Antibody variants against a HicB-like antitoxin

The target is a protein from Pseudomonadota containing a HicB-like antitoxin domain, and the sequence shown may be just one domain of it.

Target sequence: MKYLIAIDPGTDDTAFGVVVPDLPGCFSAGDTVEEAIDNAHEAAKLWLETVIDDGGTVPSASPFSALQIKDDYKGWIWAVINVDLSDYPTKQSAY

The binder is an antibody Fv with a heavy chain (HC) and a light chain (LC), each numbered sequentially.

Starting design: VH: QVQLVQSGAEVKKPGASVKVSCKAFGYTFTSYLMHWVRQAPGQGLEWVGWIYAGSGYTNYAQKFQGRVTMTRDTSISTAYMELSRLRSDDTAVYYCARNGKWFSALAIWGQGTMVTVSS VL: DIQMTQSPSSVSASVGDRVTIACRASESVNFSLNWYQQRPGKAPQLLIYAVSRLHSGVPSRFSGSGSGTDFTLTINSLQPEDFATYYCQQGLGLYLTFGGGTKLEIK

Backbone model:
Amino acid sequence: MKYLIAIDPGTDDTAFGVVVPDLPGCFSAGDTVEEAIDNAHEAAKLWLETVIDDGGTVPSASPFSALQIKDDYKGWIWAVINVDLSDYPTKQSAY
Amino acid sequence: QVQLVQSGAEVKKPGASVKVSCKAFGYTFTSYLMHWVRQAPGQGLEWVGWIYAGSGYTNYAQKFQGRVTMTRDTSISTAYMELSRLRSDDTAVYYCARNGKWFSALAIWGQGTMVTVSS
Amino acid sequence: DIQMTQSPSSVSASVGDRVTIACRASESVNFSLNWYQQRPGKAPQLLIYAVSRLHSGVPSRFSGSGSGTDFTLTINSLQPEDFATYYCQQGLGLYLTFGGGTKLEIK
């Protein structure tokens, strides 16, 4: 499953912060952009596995055009992560 | 000035329910989670769950599944936590707290609501 | 669930001392490790987020370090206002978990 991530580049003295907009409460960070993306993948995987374990519905991914208009992410960097849940016992379709 | 203001103290009997409110000021309410954390007298912090104010999506700690309901009213920027089938060990201060912009840490806390459950 | 073990449960120290508080997670929490200060009768306040980042207004005598499962809060040159209870917290994925707390008392 592919999700967009939004990366706050911060300032010279701050970490790169990461939000996964379609997964509420899924956050990560890193001292480099690559580390922040890797940590976002791990956070999203745990987030999705926990939702499946709880019998919840895996959220569908929003198109970039729907997310980039949000003021919350103005000036942020966008990337895509691919979360592979093929080995996880139960899978749910997006909405 | 970002702030969270909670409803007043409650005294309840076992078996009753309580609904605590948390009104948000000074930020875009629908852009953040609202967490609920409780603290029994003399004890540590215990996470109850969160609600995403934007969609109403909820996530509860396993211990509270089936007894807690979190809701919000976006027209008045207010989150609610209702805990049912109260028992004496639910006696605690209940805090609402908001996450940071890109981090799971609870950057803003309400003043707390004391809920006392006694027979 | 990821469990958080905090040590020591209490510590006595004098003004001016250097204090360290340890927090261990049952599995890796990456950057999702945070620290809170709670003064008696008050709500907790965020101290450090993302392992080592000071929250706005937090004095530079506070620092956080660690990686993976092992984390440390350090307070250099203790001040009278630092006598409080300290909690670590993980927030990886959906669930938050707090450590048991460390009470810092004046000697």

The site on the target spans strand residues such as D8, F27 and A29, loop residues such as P24, G25 and D31, and a helical surface running from E35 to D54. All structures and binding changes here are computed, not measured: each outcome reflects how favorable a variant's predicted interface looks. Each trial adds mutations to the incumbent, the best design so far, and is compared with it.

Q: How does LC F31->H affect binding to the target?

A: Predicted binding is reduced, so the starting design remains the incumbent. In CDR-L1, the phenylalanine lies against target A29, G30, D31 and E35. Histidine cannot be placed with confidence, so its contacts are unknown. A smaller, more polar ring may be less suited to covering this patch.

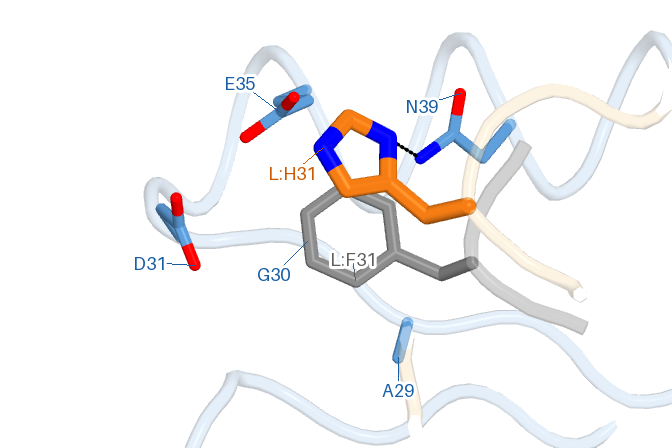
LC F31->H is shown near target A29, G30, D31 and E35, with the old side chain gray, the new one orange and target residues blue. In every panel, a dashed line is a polar contact in that particular model; some don't hold up in repeat predictions, and the text doesn't count them.

Q: Are HC Y57->F, HC F103->T and LC Y95->R together bad news for binding?

A: No, predicted binding rises sharply, and this variant becomes the incumbent. In CDR-L3, LC R95 keeps the contact with target T50 and replaces a hydrogen bond to target D54 with a salt bridge. In CDR-H2, HC F57 lacks the tyrosine hydroxyl and meets target P24 as well as W47. HC 103, in CDR-H3, only grazes target F27 before and after. The new charge pair is a plausible contributor, but the trial cannot separate the mutations.

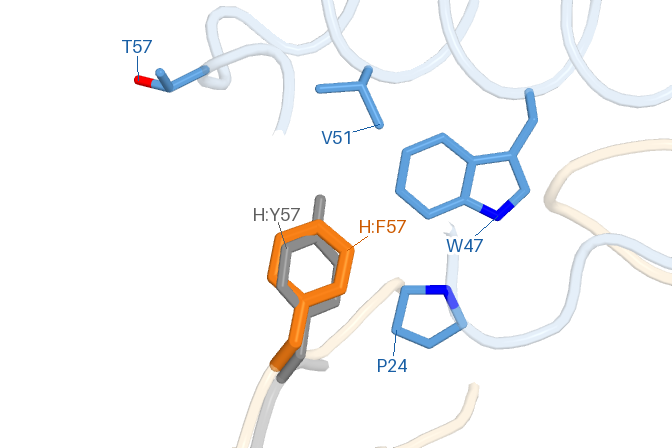
HC Y57->F is shown with target P24, W47, V51 and T57.

Q: Suppose HC S104->N is introduced. What happens to binding?

A: Binding is predicted to increase, and the mutation is carried forward. Serine at this CDR-H3 position hardly reaches target F27. Asparagine rests against that ring and hydrogen-bonds to the backbone of target G25. Its longer side chain probably spans a gap that serine cannot, bringing an amide to an available backbone partner.

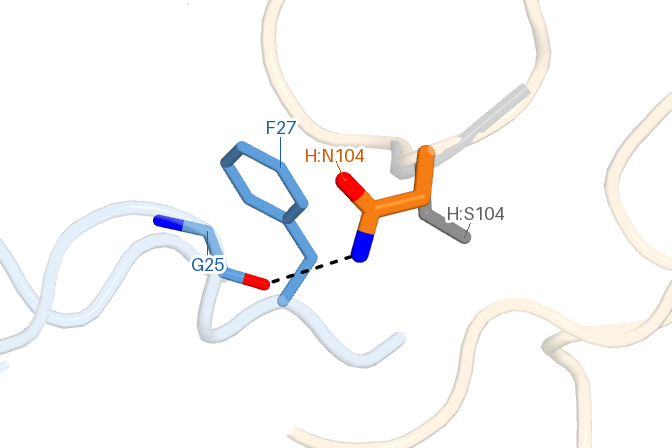
HC S104->N is shown with target G25 and F27.

Q: Is the HC G54->D variant worse at binding the target than the incumbent?

A: No, it is predicted to be better, and it becomes the incumbent. Neither residue at this CDR-H2 position holds a lasting contact with the target. Elsewhere, HC F57 loses touch with target P24, and HC K101 with target W76. The contacts do not explain the gain, although an effect on loop shape or charge is possible.

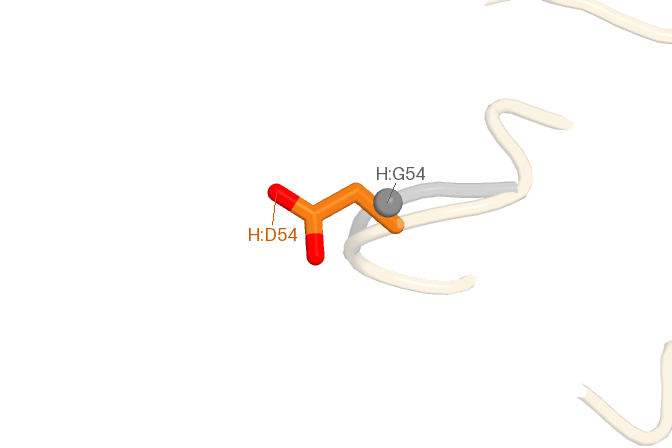
HC G54->D is shown with no target residue near enough to draw.

Q: Rank LC R53->G against the incumbent: which binds more strongly?

A: Neither, as the predictions look equivalent, and the incumbent stays. The CDR-L2 arginine formed a salt bridge with target D31 in the starting design, but in the incumbent it lies against target T14 and A15. Glycine gives up those contacts, while HC K101 regains target W76. The arginine's contacts may be worth little, or their loss may be offset.

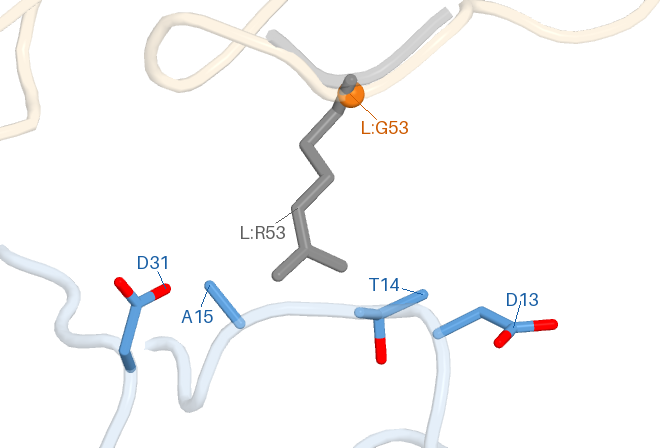
LC R53->G is shown with target D13, T14, A15 and D31.

Q: What is the combined consequence of HC Y52->D, HC F57->Y and LC N30->I for binding?

A: Modelled binding is essentially unaltered, and none is kept. In CDR-H2, HC D52 touches target P24 as tyrosine did, and HC Y57 adds target P24 to its contact with W47. In CDR-L1, LC I30 reaches target E42 as well as N39. Meanwhile, HC L33 loses target G25 and LC R53 loses target T14. An aromatic ring at HC 52 seems dispensable, at least in this combination.

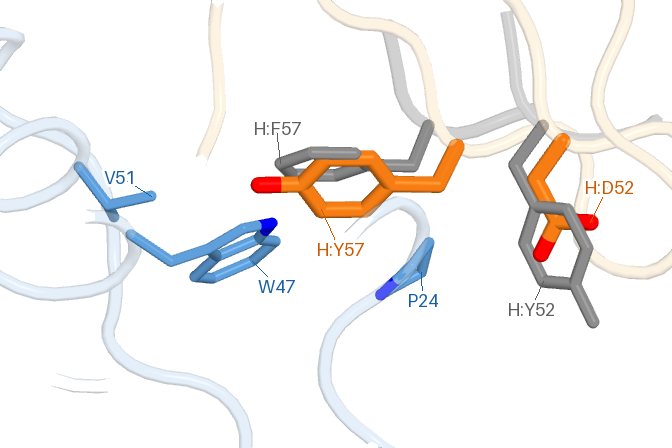
HC F57->Y and HC Y52->D are shown with target P24, W47 and V51.

Q: Is LC N30->Q bad news for binding?

A: No, the prediction is neutral, and the incumbent is retained. Glutamine sits against target N39 as asparagine does, and adds a hydrogen bond to that residue's backbone. Such a bond may do little more than replace one made with water, which would explain the lack of benefit.

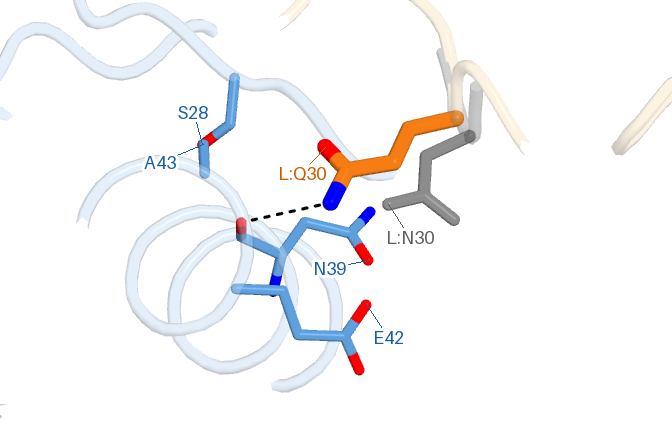
LC N30->Q is shown with target S28, N39, E42 and A43.

Q: If HC N99->Y, HC T103->Q and LC L94->W are introduced, what happens to binding?

A: Predicted binding decreases greatly, so the incumbent stands. In CDR-L3, LC L94 fits against target W47, T50 and V51, whereas tryptophan misses V51. In CDR-H3, HC 99 trades a faint contact with target F27 for faint ones with P24 and G25. HC Q103 leaves target F27 for V19 and G25, hydrogen-bonding to the G25 backbone.

The changes spread further. HC W50 shifts from target P24 to W47, HC F57 gains target V51, and HC N59 gains a hydrogen bond to target D54. HC S31 loses its bond to target D72, and HC W102 loses target D8. All three new side chains are larger, so crowding may displace the binder, but no single mutation can be blamed.

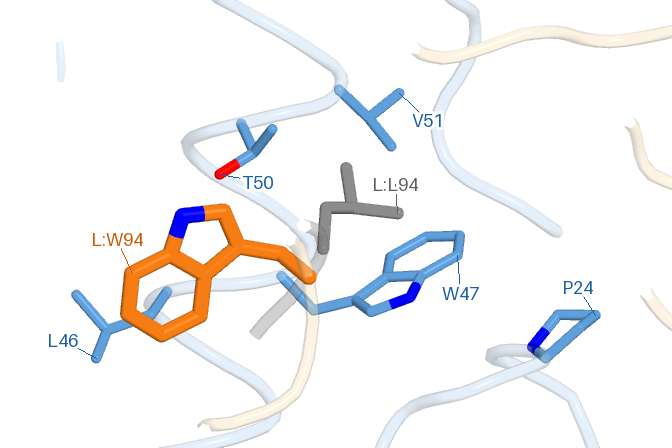
LC L94->W is shown with target L46, W47, T50 and V51.

Q: Is the variant with HC T103->S, LC R53->S and LC L94->Y worse at binding than the incumbent?

A: No, it is computed to be about equivalent, and it is not adopted. HC S103 skims target F27 as threonine does. LC S53 lets go of target T14 and A15, and HC L33 loses target G25. LC Y94 preserves leucine's contacts with target W47, T50 and V51, suggesting that this helical patch can accommodate an aromatic ring.

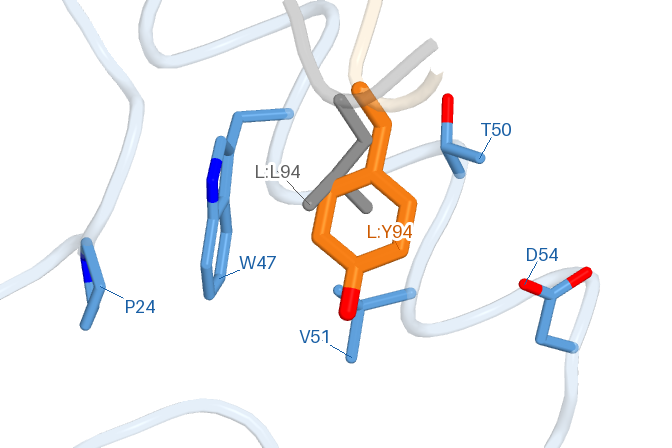
LC L94->Y is shown with target W47, T50, V51 and D54.

Q: Which binds more strongly, the incumbent or the variant with HC L33->M, HC W50->R and LC R53->I?

A: They are predicted to be roughly level, so the incumbent remains. In CDR-H1, HC M33 keeps target P24 but loses G25, while HC 50 in CDR-H2 moves from target P24 to G25. LC I53 drops target T14 and only brushes A15. HC F57 regains target P24, and HC K101 regains target W76. The target's P24 and G25 loop stays covered, which may matter more than which side chain covers it.

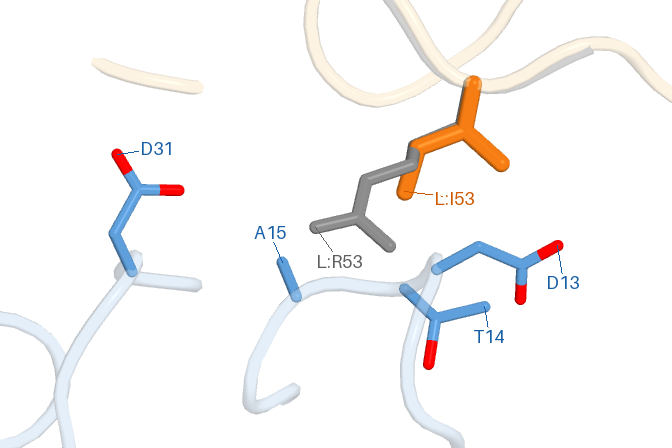
LC R53->I is shown with target D13, T14, A15 and D31.

Q: Summarise the effect of LC L94->R on binding.

A: Predicted binding is about the same, and leucine stays. Arginine maintains the contacts with target W47, T50 and V51, presumably through its hydrocarbon stem, and adds a salt bridge to target D54. HC F57 also picks up target P24. Because LC R95 already pairs with target D54, another positive charge may have little to add.

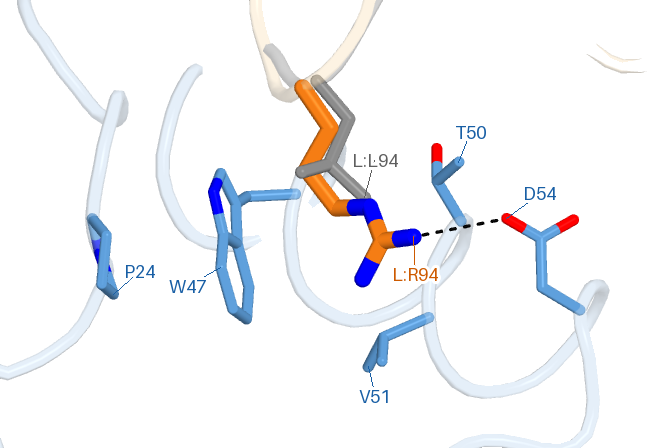
LC L94->R is shown with target W47, T50, V51 and D54.

Q: Is the combination of HC S31->H, HC T103->F and LC L94->I bad news for binding?

A: Yes, binding is expected to suffer, and the incumbent holds. In CDR-H1, HC H31 keeps the hydrogen bond to target D72 and also leans against it. HC F103 still scarcely meets target F27, and HC K101 regains target W76. LC I94 retains target W47 and T50 but loses V51. Isoleucine's branching near the backbone may fit the helix poorly, or the restored bulk at HC 103 may be costly, but the trial isolates no mutation.

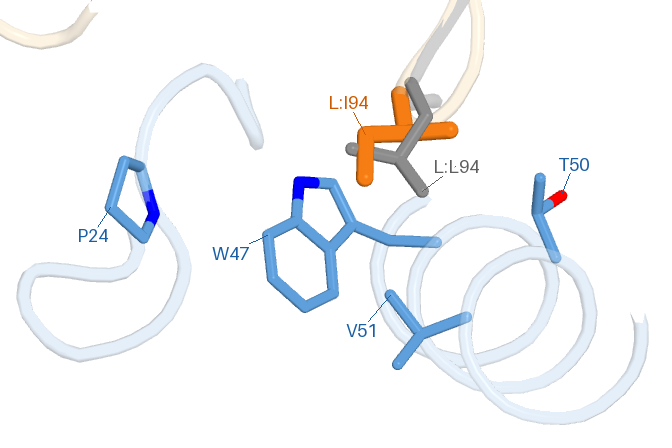
LC L94->I is shown with target P24, W47, T50 and V51.

Q: What happens to binding when LC N30->S is introduced?

A: Computed binding stays put, and so does the incumbent. Serine hydrogen-bonds to target N39 where asparagine rests against it, and HC K101 regains target W76. As with glutamine here, an added hydrogen bond brings no clear advantage.

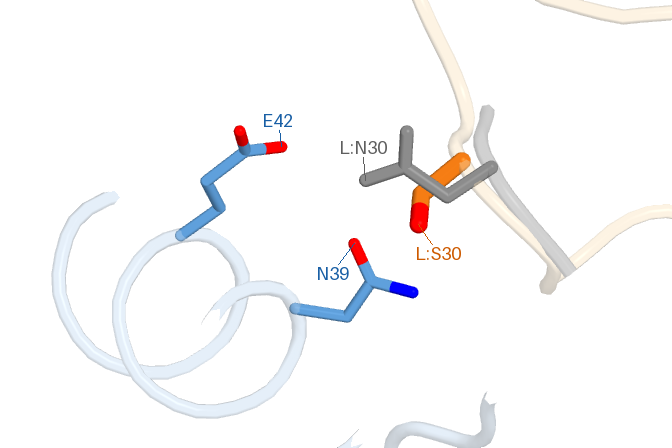
LC N30->S is shown with target N39 and E42.

Q: Does the variant with LC N30->Q, LC R53->F and LC L94->M bind worse than the incumbent?

A: No, its modelled binding is comparable, and the incumbent is unchanged. LC Q30 stays against target N39 and adds hydrogen bonds to that residue's backbone and to target E42. LC F53 takes over arginine's contacts with target T14 and A15. LC M94 covers target W47, T50 and V51, so flexible, nonpolar methionine appears to stand in for leucine.

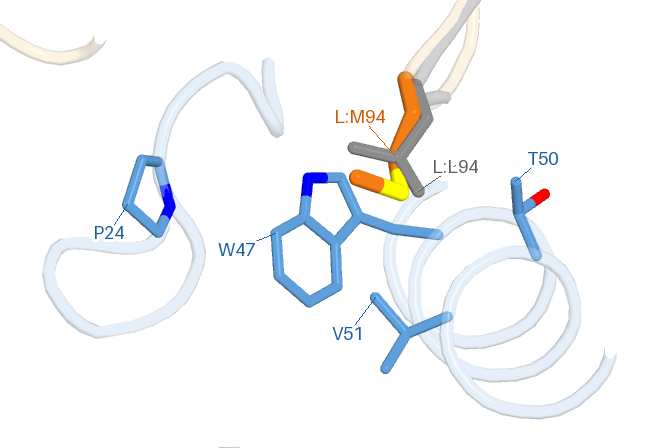
LC L94->M is shown with target P24, W47, T50 and V51.

Q: Rank the variant with HC N104->M, LC L94->W and LC R95->K against the incumbent: which binds more strongly?

A: The incumbent is predicted to bind far more strongly, and it is retained. HC M104 touches target G25 and F27, but without an amide it loses the hydrogen bond to the G25 backbone. HC L33 also loses target G25. LC K95 preserves the salt bridge with target D54, and LC W94 keeps target W47, T50 and V51. The lost hydrogen bond is a plausible cause, given the earlier gain from asparagine. Tryptophan's bulk is another, since it appears in both large declines, though it is never tested alone.

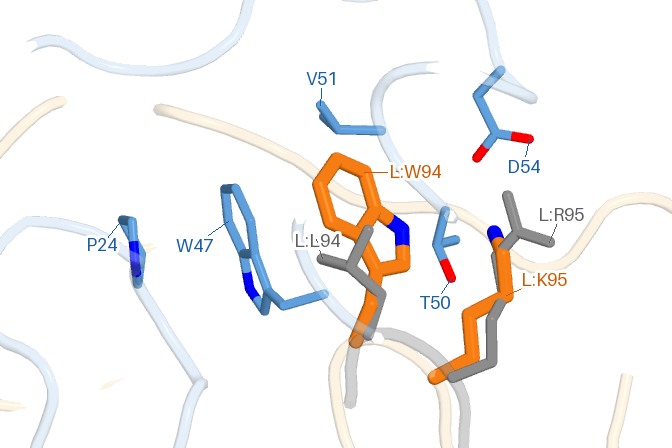
LC L94->W and LC R95->K are shown with target W47, T50, V51 and D54.

The best design overall carries HC G54->D, HC Y57->F, HC F103->T, HC S104->N and LC Y95->R. It is predicted to bind far better than the starting design, and its interface is modelled with confidence.

Final design: VH: QVQLVQSGAEVKKPGASVKVSCKAFGYTFTSYLMHWVRQAPGQGLEWVGWIYADSGFTNYAQKFQGRVTMTRDTSISTAYMELSRLRSDDTAVYYCARNGKWTNALAIWGQGTMVTVSS VL: DIQMTQSPSSVSASVGDRVTIACRASESVNFSLNWYQQRPGKAPQLLIYAVSRLHSGVPSRFSGSGSGTDFTLTINSLQPEDFATYYCQQGLGLRLTFGGGTKLEIK

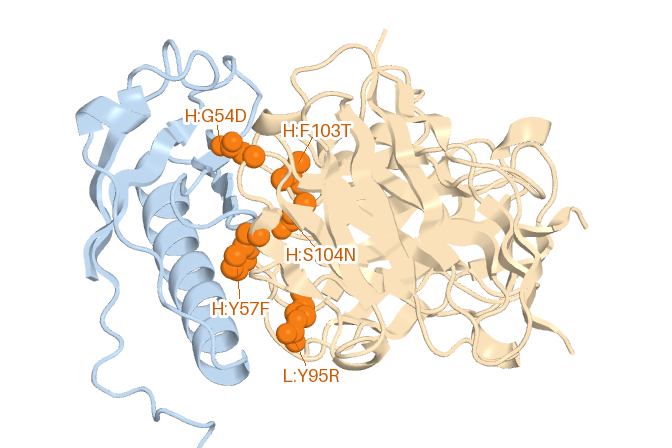
The whole final complex is shown with the target pale blue, the binder pale orange and the side chains that differ from the start as orange spheres.

Against the target's strands and nearby loops, the predictions favor asparagine at HC 104, bonding to the target G25 backbone beside F27, and phenylalanine at LC 31, covering target A29 to D31 and E35. Single mutations support both choices, as well as aspartate at HC 54, whose benefit has no evident contact behind it. HC W102 lies against target D8, G17 and A29, but is never varied.

Along the target helix, the favored design has arginine at LC 95 facing target D54 and phenylalanine at HC 57 against target W47, together with a small residue at HC 103. These three are supported as a group. LC L92 supplies an untested nonpolar contact with target A43 and L46. At LC 94, the predictions favor a side chain spanning target W47, T50 and V51, with leucine, arginine, methionine and tyrosine all appearing in comparable designs.

LC 30 and LC 53 seem permissive, and the HC residues around target P24 tolerate some exchange. The predictions argue against histidine at LC 31 and, less certainly because the mutations come in combinations, against tryptophan or isoleucine at LC 94, added bulk at HC 99 and HC 103, and loss of the amide at HC 104.